The target is a bacterial glutathione S-transferase.

Target sequence: MTKPELFWISGSPPAWRVMLALEVKEIDYISRQLDAAANEHKSADFLNLNPRGQVPVLRVGDAIVRESLAIIAYLDRLQPTPPLLGIDPISTAAIWQWLMDFEHNLCPALATVAQAIFRDRVEDRVDEIAAAIEIVMAEIQQIDSRLSQQQYLYEGSLSATDITFYPSWQWLRRALTKNKIPSARH

Starting minibinder sequence: MKDYYEAYKQFRALTKLYKKLKKANEEEYKEIRKEALEKSKDDEILRDFVEFLLKIYKKYKGF

Modelled complex:
Amino acid sequence: MTKPELFWISGSPPAWRVMLALEVKEIDYISRQLDAAANEHKSADFLNLNPRGQVPVLRVGDAIVRESLAIIAYLDRLQPTPPLLGIDPISTAAIWQWLMDFEHNLCPALATVAQAIFRDRVEDRVDEIAAAIEIVMAEIQQIDSRLSQQQYLYEGSLSATDITFYPSWQWLRRALTKNKIPSARH
Amino acid sequence: MKDYYEAYKQFRALTKLYKKLKKANEEEYKEIRKEALEKSKDDEILRDFVEFLLKIYKKYKGF
């Protein structure tokens, strides 16, 4: 089988989702890291792979797959074990409900907060950030409720829900730590 | 992923803090801030989130 190639950028939560899926499924792959500072994701070569200029992109021979959740679905069919997207109609639907809530609600809210921090615009975007925090806390409350009863977000085993949430949370955590100014943190 | 167990502990602390901050007046904010900083002093990850929430809600509420 042709070894998959993953195109990614440092600090990209969606790319990290795909890396976690590859690791969980023990799929060997070629890492194709792009330099965001050099705008390599907007280069003609990369735009031929994905006209949207976004990572992650997975290339397997002639197949090109974009969108992190679509890539995970591809990998789940390529290597069914361990299953990440359920094993029957109900488990598949339940997992996808979580994934869509993350994509539609959590991820945009996290981007609002993270972009304000990275652009040093926290002080003049406070109302927008407070609204985003409300969304983040609602999602976290659902996650807290589930993890108080079980080890993983969906039932007793790892799934795409865990893989999609974890990178986004770690990204916000890193943003908060790296953009603190200037503090004696010891 | 054992990190979920550690994240779970922080989620509960953060949602509790958020609920208090959302409805706080200025005097209540001062008490909430004091308690939240004390409770998070030994957990750097939690402390970073706590400080951010306190900063945002102080400004958002005009305290």

All structures and changes in binding described here come from computation, not experiment.

## Mutant 1

T15L/D48N/F49E edits both of the binder's contacting helices. Thr15 touches the target's Ile140 and Gln141, Asp48 pairs with its Lys180, and Phe49 lies against its Trp169, Leu172, Arg173 and Leu176. Computed binding goes down, so the starting design remains the current lead. Leu15 meets the target's Met137, Ile140 and Asp144, Asn48 loses the charge pairing, and Glu49 forms a salt bridge with Arg173. These mixed changes do not single out a cause.

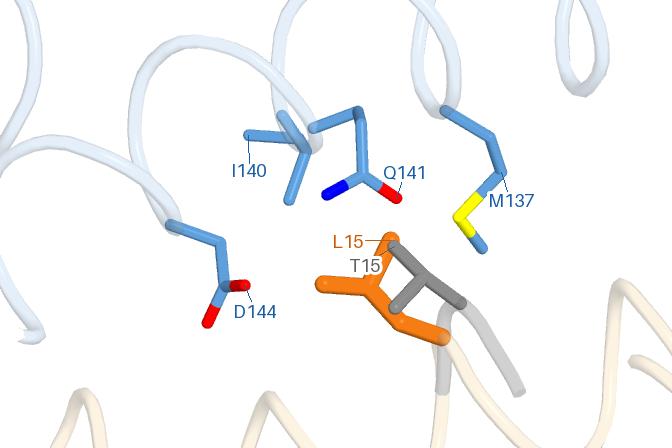
T15L beside the target's Met137, Ile140, Gln141 and Asp144, with the old side chain gray, the new one orange and target residues blue. These views use one predicted model apiece and draw its polar contacts as dashes; the description keeps to bonds found in a majority of the models.

## Mutant 2

L14R/Y18R replaces helix 1 residues that contact the target's Trp169 (from Leu14) and Ile133, Glu134 and Met137 (from Tyr18). Computed binding drops sharply, and the binder cannot be placed reliably. Two long cations probably suit this largely nonpolar surface poorly.

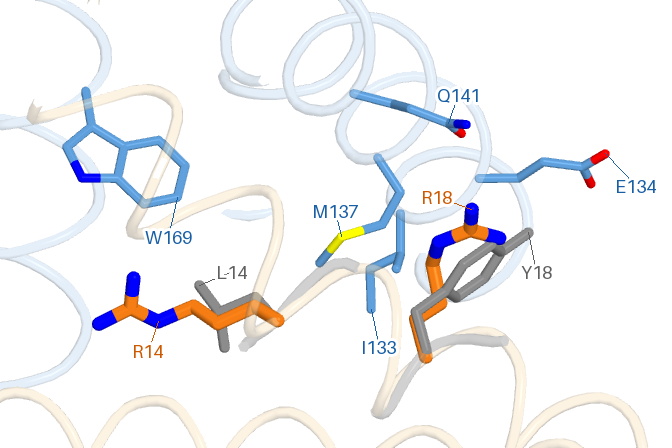
L14R/Y18R laid onto the starting pose, near the target's Ile133, Glu134, Met137 and Trp169.

## Mutant 3

In F11W/Y18M/F49S, the binder's Tyr18 and Phe49 change along with Phe11, which sits among the target's Ile140, Ile143, Asp144, Phe165 and Trp169. The result is a large fall in computed binding, with no dependable docking geometry. Tryptophan may crowd this site, while the other edits strip away aromatic surface.

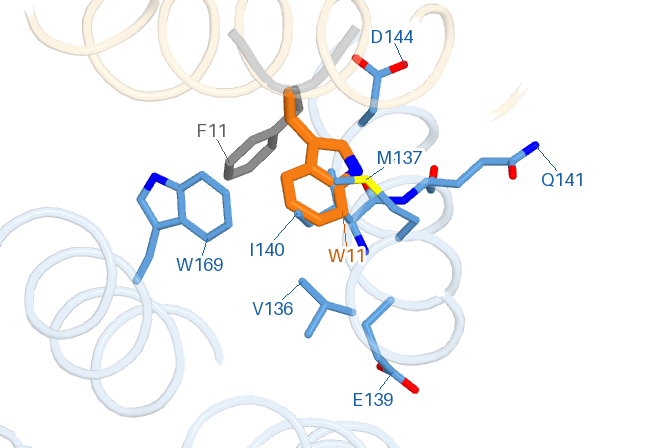
F11W laid onto the starting pose, near the target's Met137, Ile140, Asp144 and Trp169.

## Mutant 4

Y8V/Y18R/D48S alters the binder's Tyr18, Asp48 and Tyr8, the last of which rests on the target's Asp144, Leu147 and Ser148. Computed binding goes down steeply. Val8 no longer reaches the target's Leu147, and Ser48 leaves Lys180. Arg18 pairs with Glu134 but gives up Ile133, so one new salt bridge apparently cannot offset the combined losses.

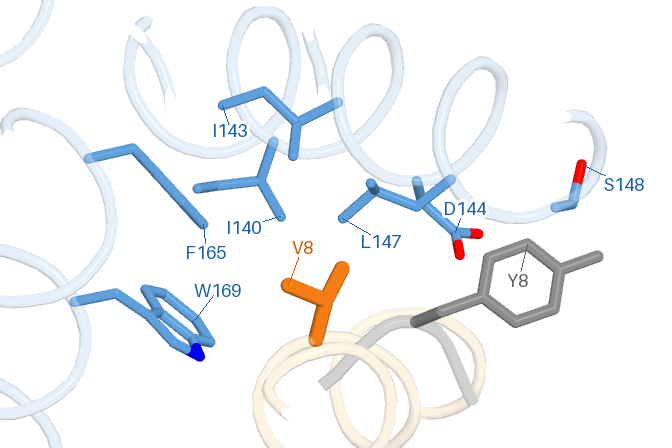
Y8V with the target's Ile143, Asp144, Leu147, Ser148 and Phe165.

## Mutant 5

Y5Q/Y18F changes two helix 1 tyrosines: Tyr5 has no consistent target partner, while Tyr18 covers the target's Ile133, Glu134 and Met137. Computed binding goes up, and this mutant becomes the current lead. Gln5 hydrogen-bonds to the backbone of the target's Gln151, and Phe18 keeps all of the tyrosine's partners, suggesting the hydroxyl is dispensable. The contribution of each edit is unresolved.

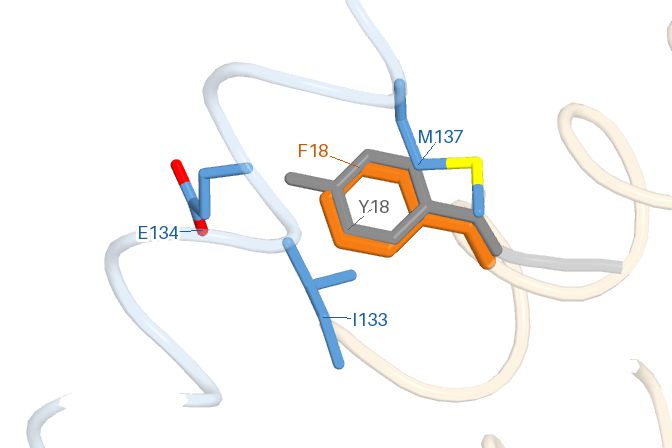
Y18F against the target's Ile133, Glu134 and Met137.

## Mutant 6

Y4M/E44H/D48E edits the current lead, where Tyr4 touches the target's Leu147 and Tyr166 and hydrogen-bonds to its Asp162. Glu44 has no regular partner, and Asp48 engages the target's Thr177 and Lys180. A large drop in computed binding follows. Met4 keeps nonpolar contacts but lacks a hydroxyl, His44 finds no partner, and Glu48 only grazes the target. Lost polar interactions at both ends of the interface may be responsible.

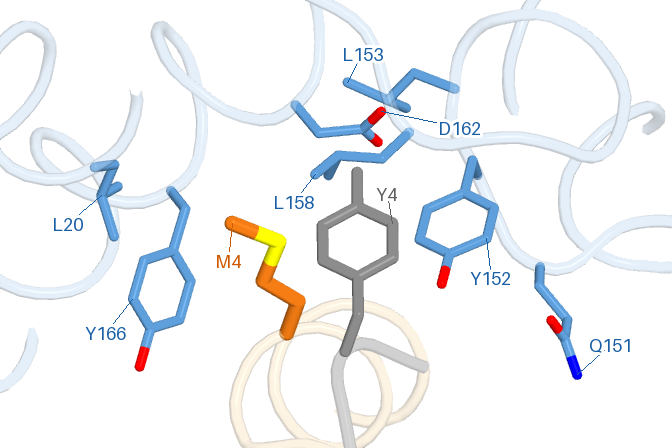
Y4M near the target's Leu158, Asp162 and Tyr166.

## Mutant 7

E44L/L53R/K59I lies entirely in the binder's helix 3. Glu44 is free of the target, Leu53 contacts the target's Ile133 and Met137, and Lys59 touches its Val126 and pairs with its Glu123. Computed binding falls far, leaving the binder's position uncertain. Plausible causes are the charge introduced against nonpolar residues and the removal of a salt bridge.

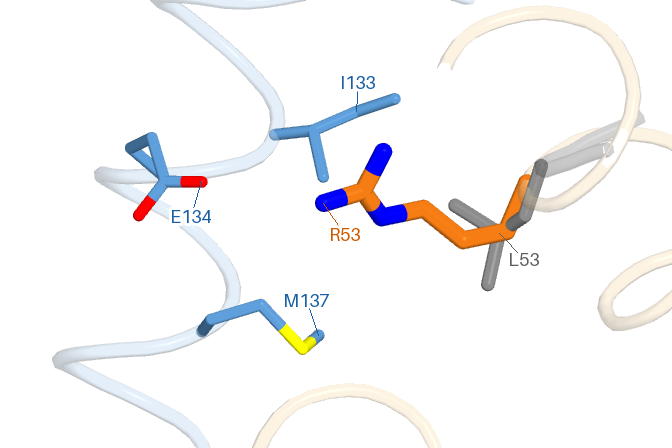
L53R beside the target's Ile133, Glu134 and Met137.

## Mutant 8

Y8E/K22H replaces the binder's Tyr8, now against the target's Leu147, Phe165, Tyr166 and Trp169, and Lys22, which pairs with the target's Glu134. Computed binding goes down heavily, and no trustworthy complex emerges. Glutamate probably fits these hydrophobic neighbors badly, and the shorter, mostly neutral histidine is a poor substitute in a salt bridge.

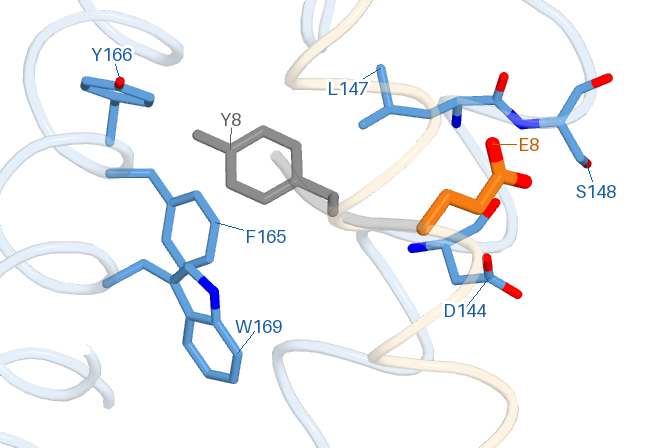
Y8E laid onto the current lead's pose, near the target's Leu147, Phe165, Tyr166 and Trp169.

## Mutant 9

Y4F/K59L/Y60K changes the binder's partners for the target's Asp162 (Tyr4), Glu123 (Lys59), and Val126, Asp127 and Ala130 (Tyr60). The mutant lowers computed binding. Phe4 touches the target's Leu20, Leu158 and Tyr166 without a hydrogen bond, and Leu59 retains only Val126. Lys60 gains a salt bridge to Asp127, which seems insufficient to repay the lost polar contacts and ring.

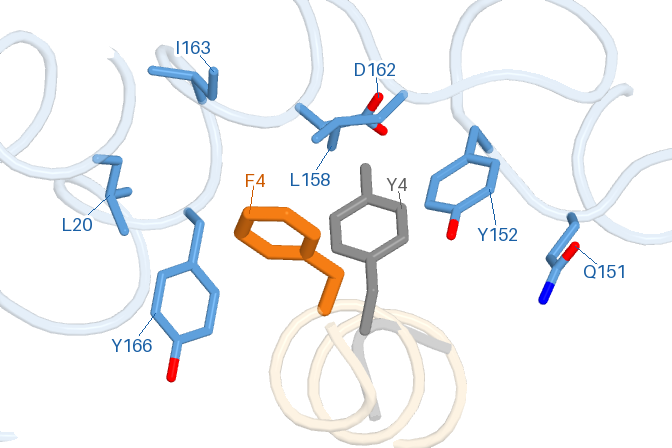
Y4F among the target's Leu20, Leu158, Asp162 and Tyr166.

## Mutant 10

F18V/I45V/F52Q shrinks three binder side chains. Phe18 covers the target's Ile133, Glu134 and Met137, Ile45 touches its Arg173, and Phe52 nestles among its Val113, Ile117, Val122, Ile129 and Leu176. Computed binding declines sharply. The binder shifts, and although Val45 adds the target's Thr177, Val18 keeps only Met137 and Gln52 only Ile117. Both hydrophobic sites appear underfilled.

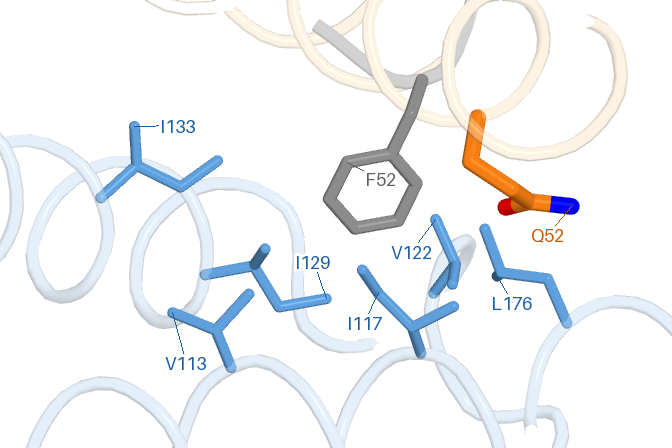
F52Q with the target's Val113, Ile117, Val122, Ile129 and Leu176.

## Mutant 11

K22N/F49D removes the binder lysine paired with the target's Glu134 and the ring beside its Trp169, Leu172, Arg173 and Leu176. Down goes computed binding, by a wide margin. In a shifted pose, Asn22 merely brushes the target, while Asp49 pairs with Arg173 but misses Leu176. Both replacements may be too short to preserve the original contacts.

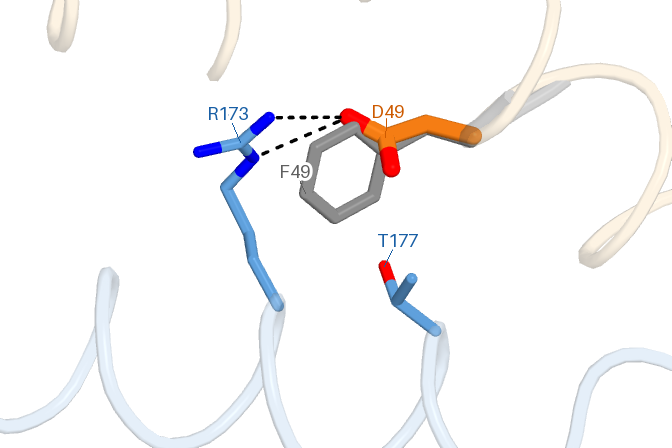
F49D near the target's Arg173 and Thr177, with the earlier binder laid onto the new pose.

## Mutant 12

L14D/I45F edits the binder's Leu14, which contacts the target's Met137 and Trp169, and Ile45, which touches its Arg173. Computed binding suffers a large decrease. Asp14 hydrogen-bonds to the target's Trp169 and pairs with Arg173, and Phe45 spreads onto Leu176 and Thr177. These gains do not explain the outcome, though losing the Met137 contact and stripping water from a carboxylate could.

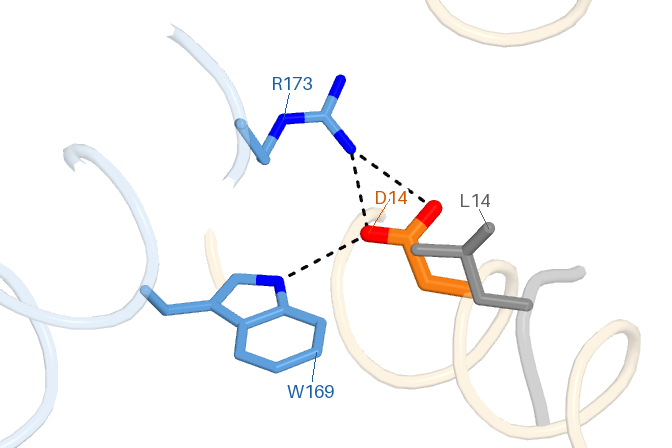
L14D near the target's Trp169 and Arg173, with the earlier binder laid onto the new pose.

## Mutant 13

A7V/D48N/F49E changes the binder's Ala7, which touches the target's Tyr166, together with Asp48 (at the target's Thr177 and Lys180) and Phe49 (at its Trp169, Leu172, Arg173 and Leu176). Computed binding rises, making this the current lead, with Y5Q/Y18F retained. Val7 extends to the target's Trp169, Asn48 touches Lys180, and Glu49 pairs with Arg173 while keeping Leu176. The binder's Gln10 also hydrogen-bonds to Arg173.

Mutant 1 shares D48N/F49E yet lowers computed binding, so the pair's value appears to depend on context. Better filling by Val7 may contribute, but the two mutants also differ at positions 5, 15 and 18.

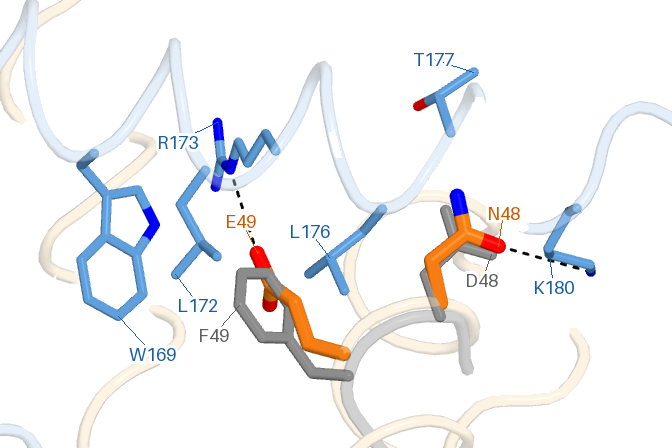
D48N/F49E beside the target's Arg173, Leu176, Thr177 and Lys180.

## Mutant 14

Q5L/F52Q replaces the binder's Gln5, hydrogen-bonded to the backbone of the target's Gln151, and Phe52, seated in the cluster around the target's Ile117 and Ile129. Computed binding goes down markedly. The binder moves, Leu5 touches the target's Gln151 and Tyr152 without hydrogen bonding, and Gln52 holds only Leu176. The parallel with mutant 10 suggests this cluster wants a large nonpolar group, though F52Q is never tested alone.

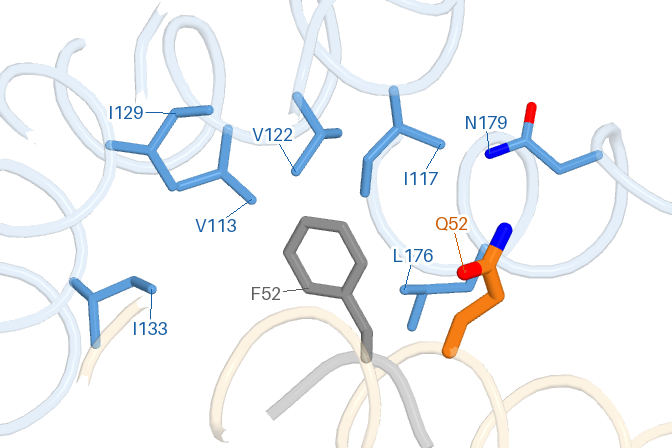
F52Q with the target's Val113, Ile117, Ile129 and Leu176.

## Mutant 15

Y4I/T15M/Y60M alters the binder's Tyr4, now on the target's Leu158, Asp162 and Tyr166, Thr15 on its Ile140 and Gln141, and Tyr60 on its Val126, Asp127 and Ala130. The outcome is lower computed binding. Met15 adds the target's Asp144, but Ile4 keeps only Tyr166 and Met60 scarcely reaches the target. The broad tyrosine rings probably cover the interface's two ends better.

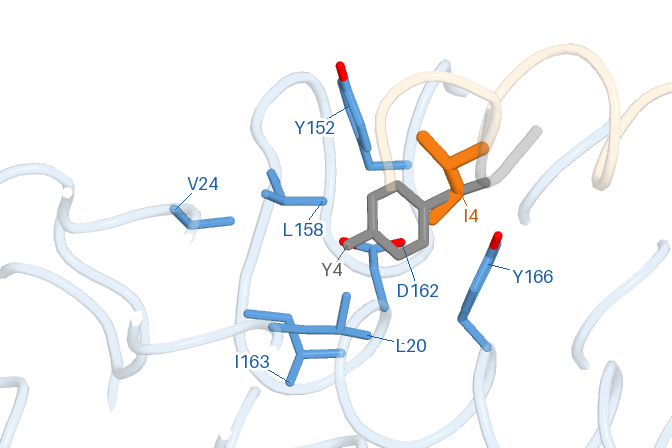
Y4I near the target's Leu158, Asp162 and Tyr166.

## Mutant 16

In D3F/Y8Q/I56M, the binder's original Asp3 skims the target's Tyr166, and Ile56 contacts its Ile129, Ala130 and Ile133. Tyr8 lies on the target's Leu147, Leu153 and Phe165 and hydrogen-bonds to its Asp162. Computed binding goes down. Phe3 settles on the target's Tyr166, Met56 trades Ala130 for Val126, and Gln8 hydrogen-bonds to Asp144 but abandons Leu153, Asp162 and Phe165. As in mutants 4 and 8, losing the ring at position 8 may be costly.

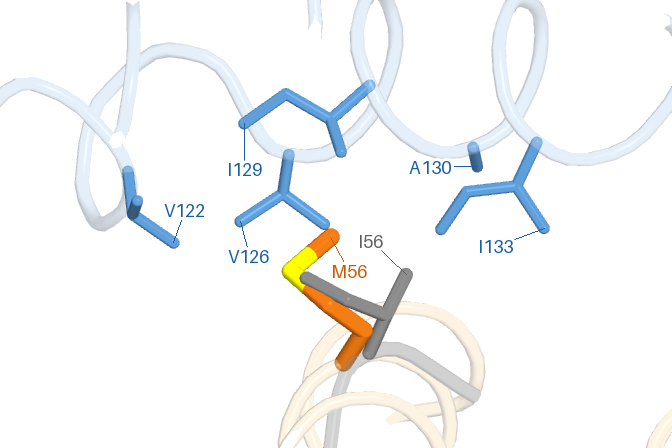
I56M beside the target's Val126, Ile129, Ala130 and Ile133.

## Mutant 17

F11R/F18S/K59H replaces the binder's Phe11, set among the target's Ile140, Ile143, Phe165 and Trp169, Phe18 on its Ile133 and Met137, and Lys59 paired with its Glu123. Computed binding plunges, and the docking arrangement becomes unreliable. Swapping two central rings for a charged and a small polar group likely dismantles the hydrophobic heart of the interface.

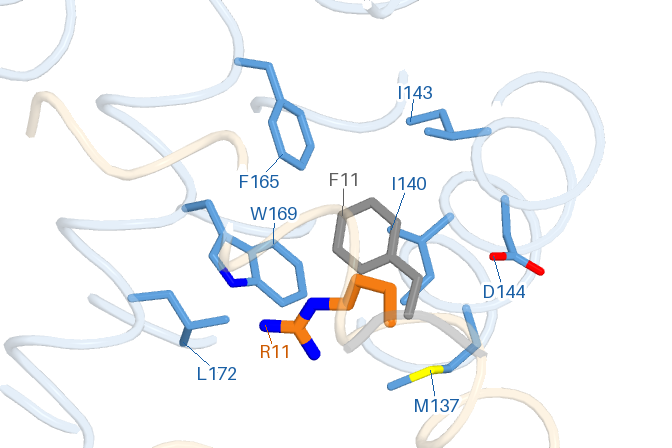
F11R laid onto the current lead's pose, near the target's Ile140, Ile143, Phe165 and Trp169.

## Mutant 18

K2A/E6Y/K22E edits the binder's Lys2, which touches the target's Leu20 and Tyr166, and Glu6 and Lys22, which pair with the target's Arg173 and Glu134, respectively. The fall in computed binding is large. Ala2 keeps only Tyr166, and neither Tyr6 nor Glu22 holds a lasting contact. Two salt bridges disappear, and Glu22 may also be repelled by the target's Glu134.

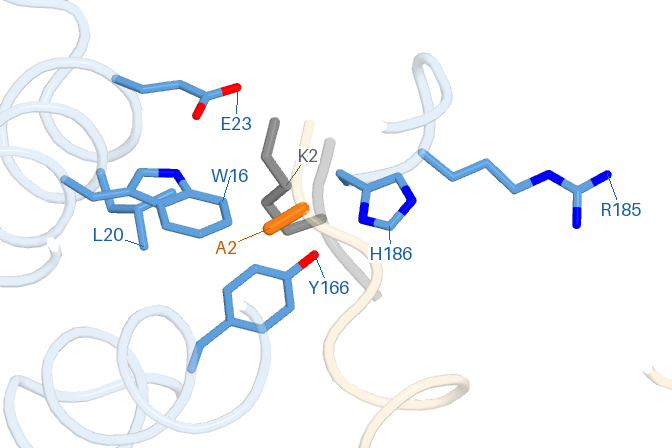
K2A near the target's Trp16, Leu20, Glu23 and Tyr166.

## Final design and target preferences

Mutant 13 is the best design overall. It carries Y5Q/A7V/Y18F/D48N/F49E, its computed binding is far above that of the start, and its interface is predicted with confidence.

Final sequence: MKDYQEVYKQFRALTKLFKKLKKANEEEYKEIRKEALEKSKDDEILRNEVEFLLKIYKKYKGF

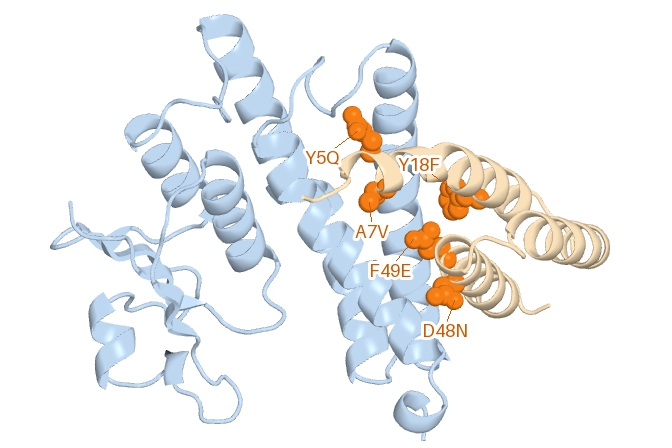
The final complex, with the target pale blue, the binder pale orange and side chains that differ from the start as orange spheres.

Because every mutant combines edits, preferences at single positions are inferences. The predictions favor a hydrophobic center built from the binder's Phe11, Leu14 and Phe18, covering the target's Ile133, Met137, Ile140, Phe165 and Trp169. On helix 3, they favor Phe52 in the cluster around the target's Ile117 and Ile129, with aliphatic residues at 53 and 56. Tyrosines at binder positions 4, 8 and 60 cover the ends, and valine at 7 fits against the target's Tyr166 and Trp169.

Around the rim, the predictions favor complementary polar groups: binder lysines at 22 and 59 for the target's Glu134 and Glu123, glutamate at 6 for its Arg173, and glutamine at 5 for its Gln151 backbone. Binder position 49 accepts phenylalanine or, in a suitable background, glutamate alongside Asn48, and both reach the target's Leu176.

The predictions disfavor charges at binder positions 8, 11, 14, 18 and 53, small or polar replacements for the central rings, and loss of the rim lysines. A new salt bridge seldom appears to repay the hydrophobic contact given up to make it.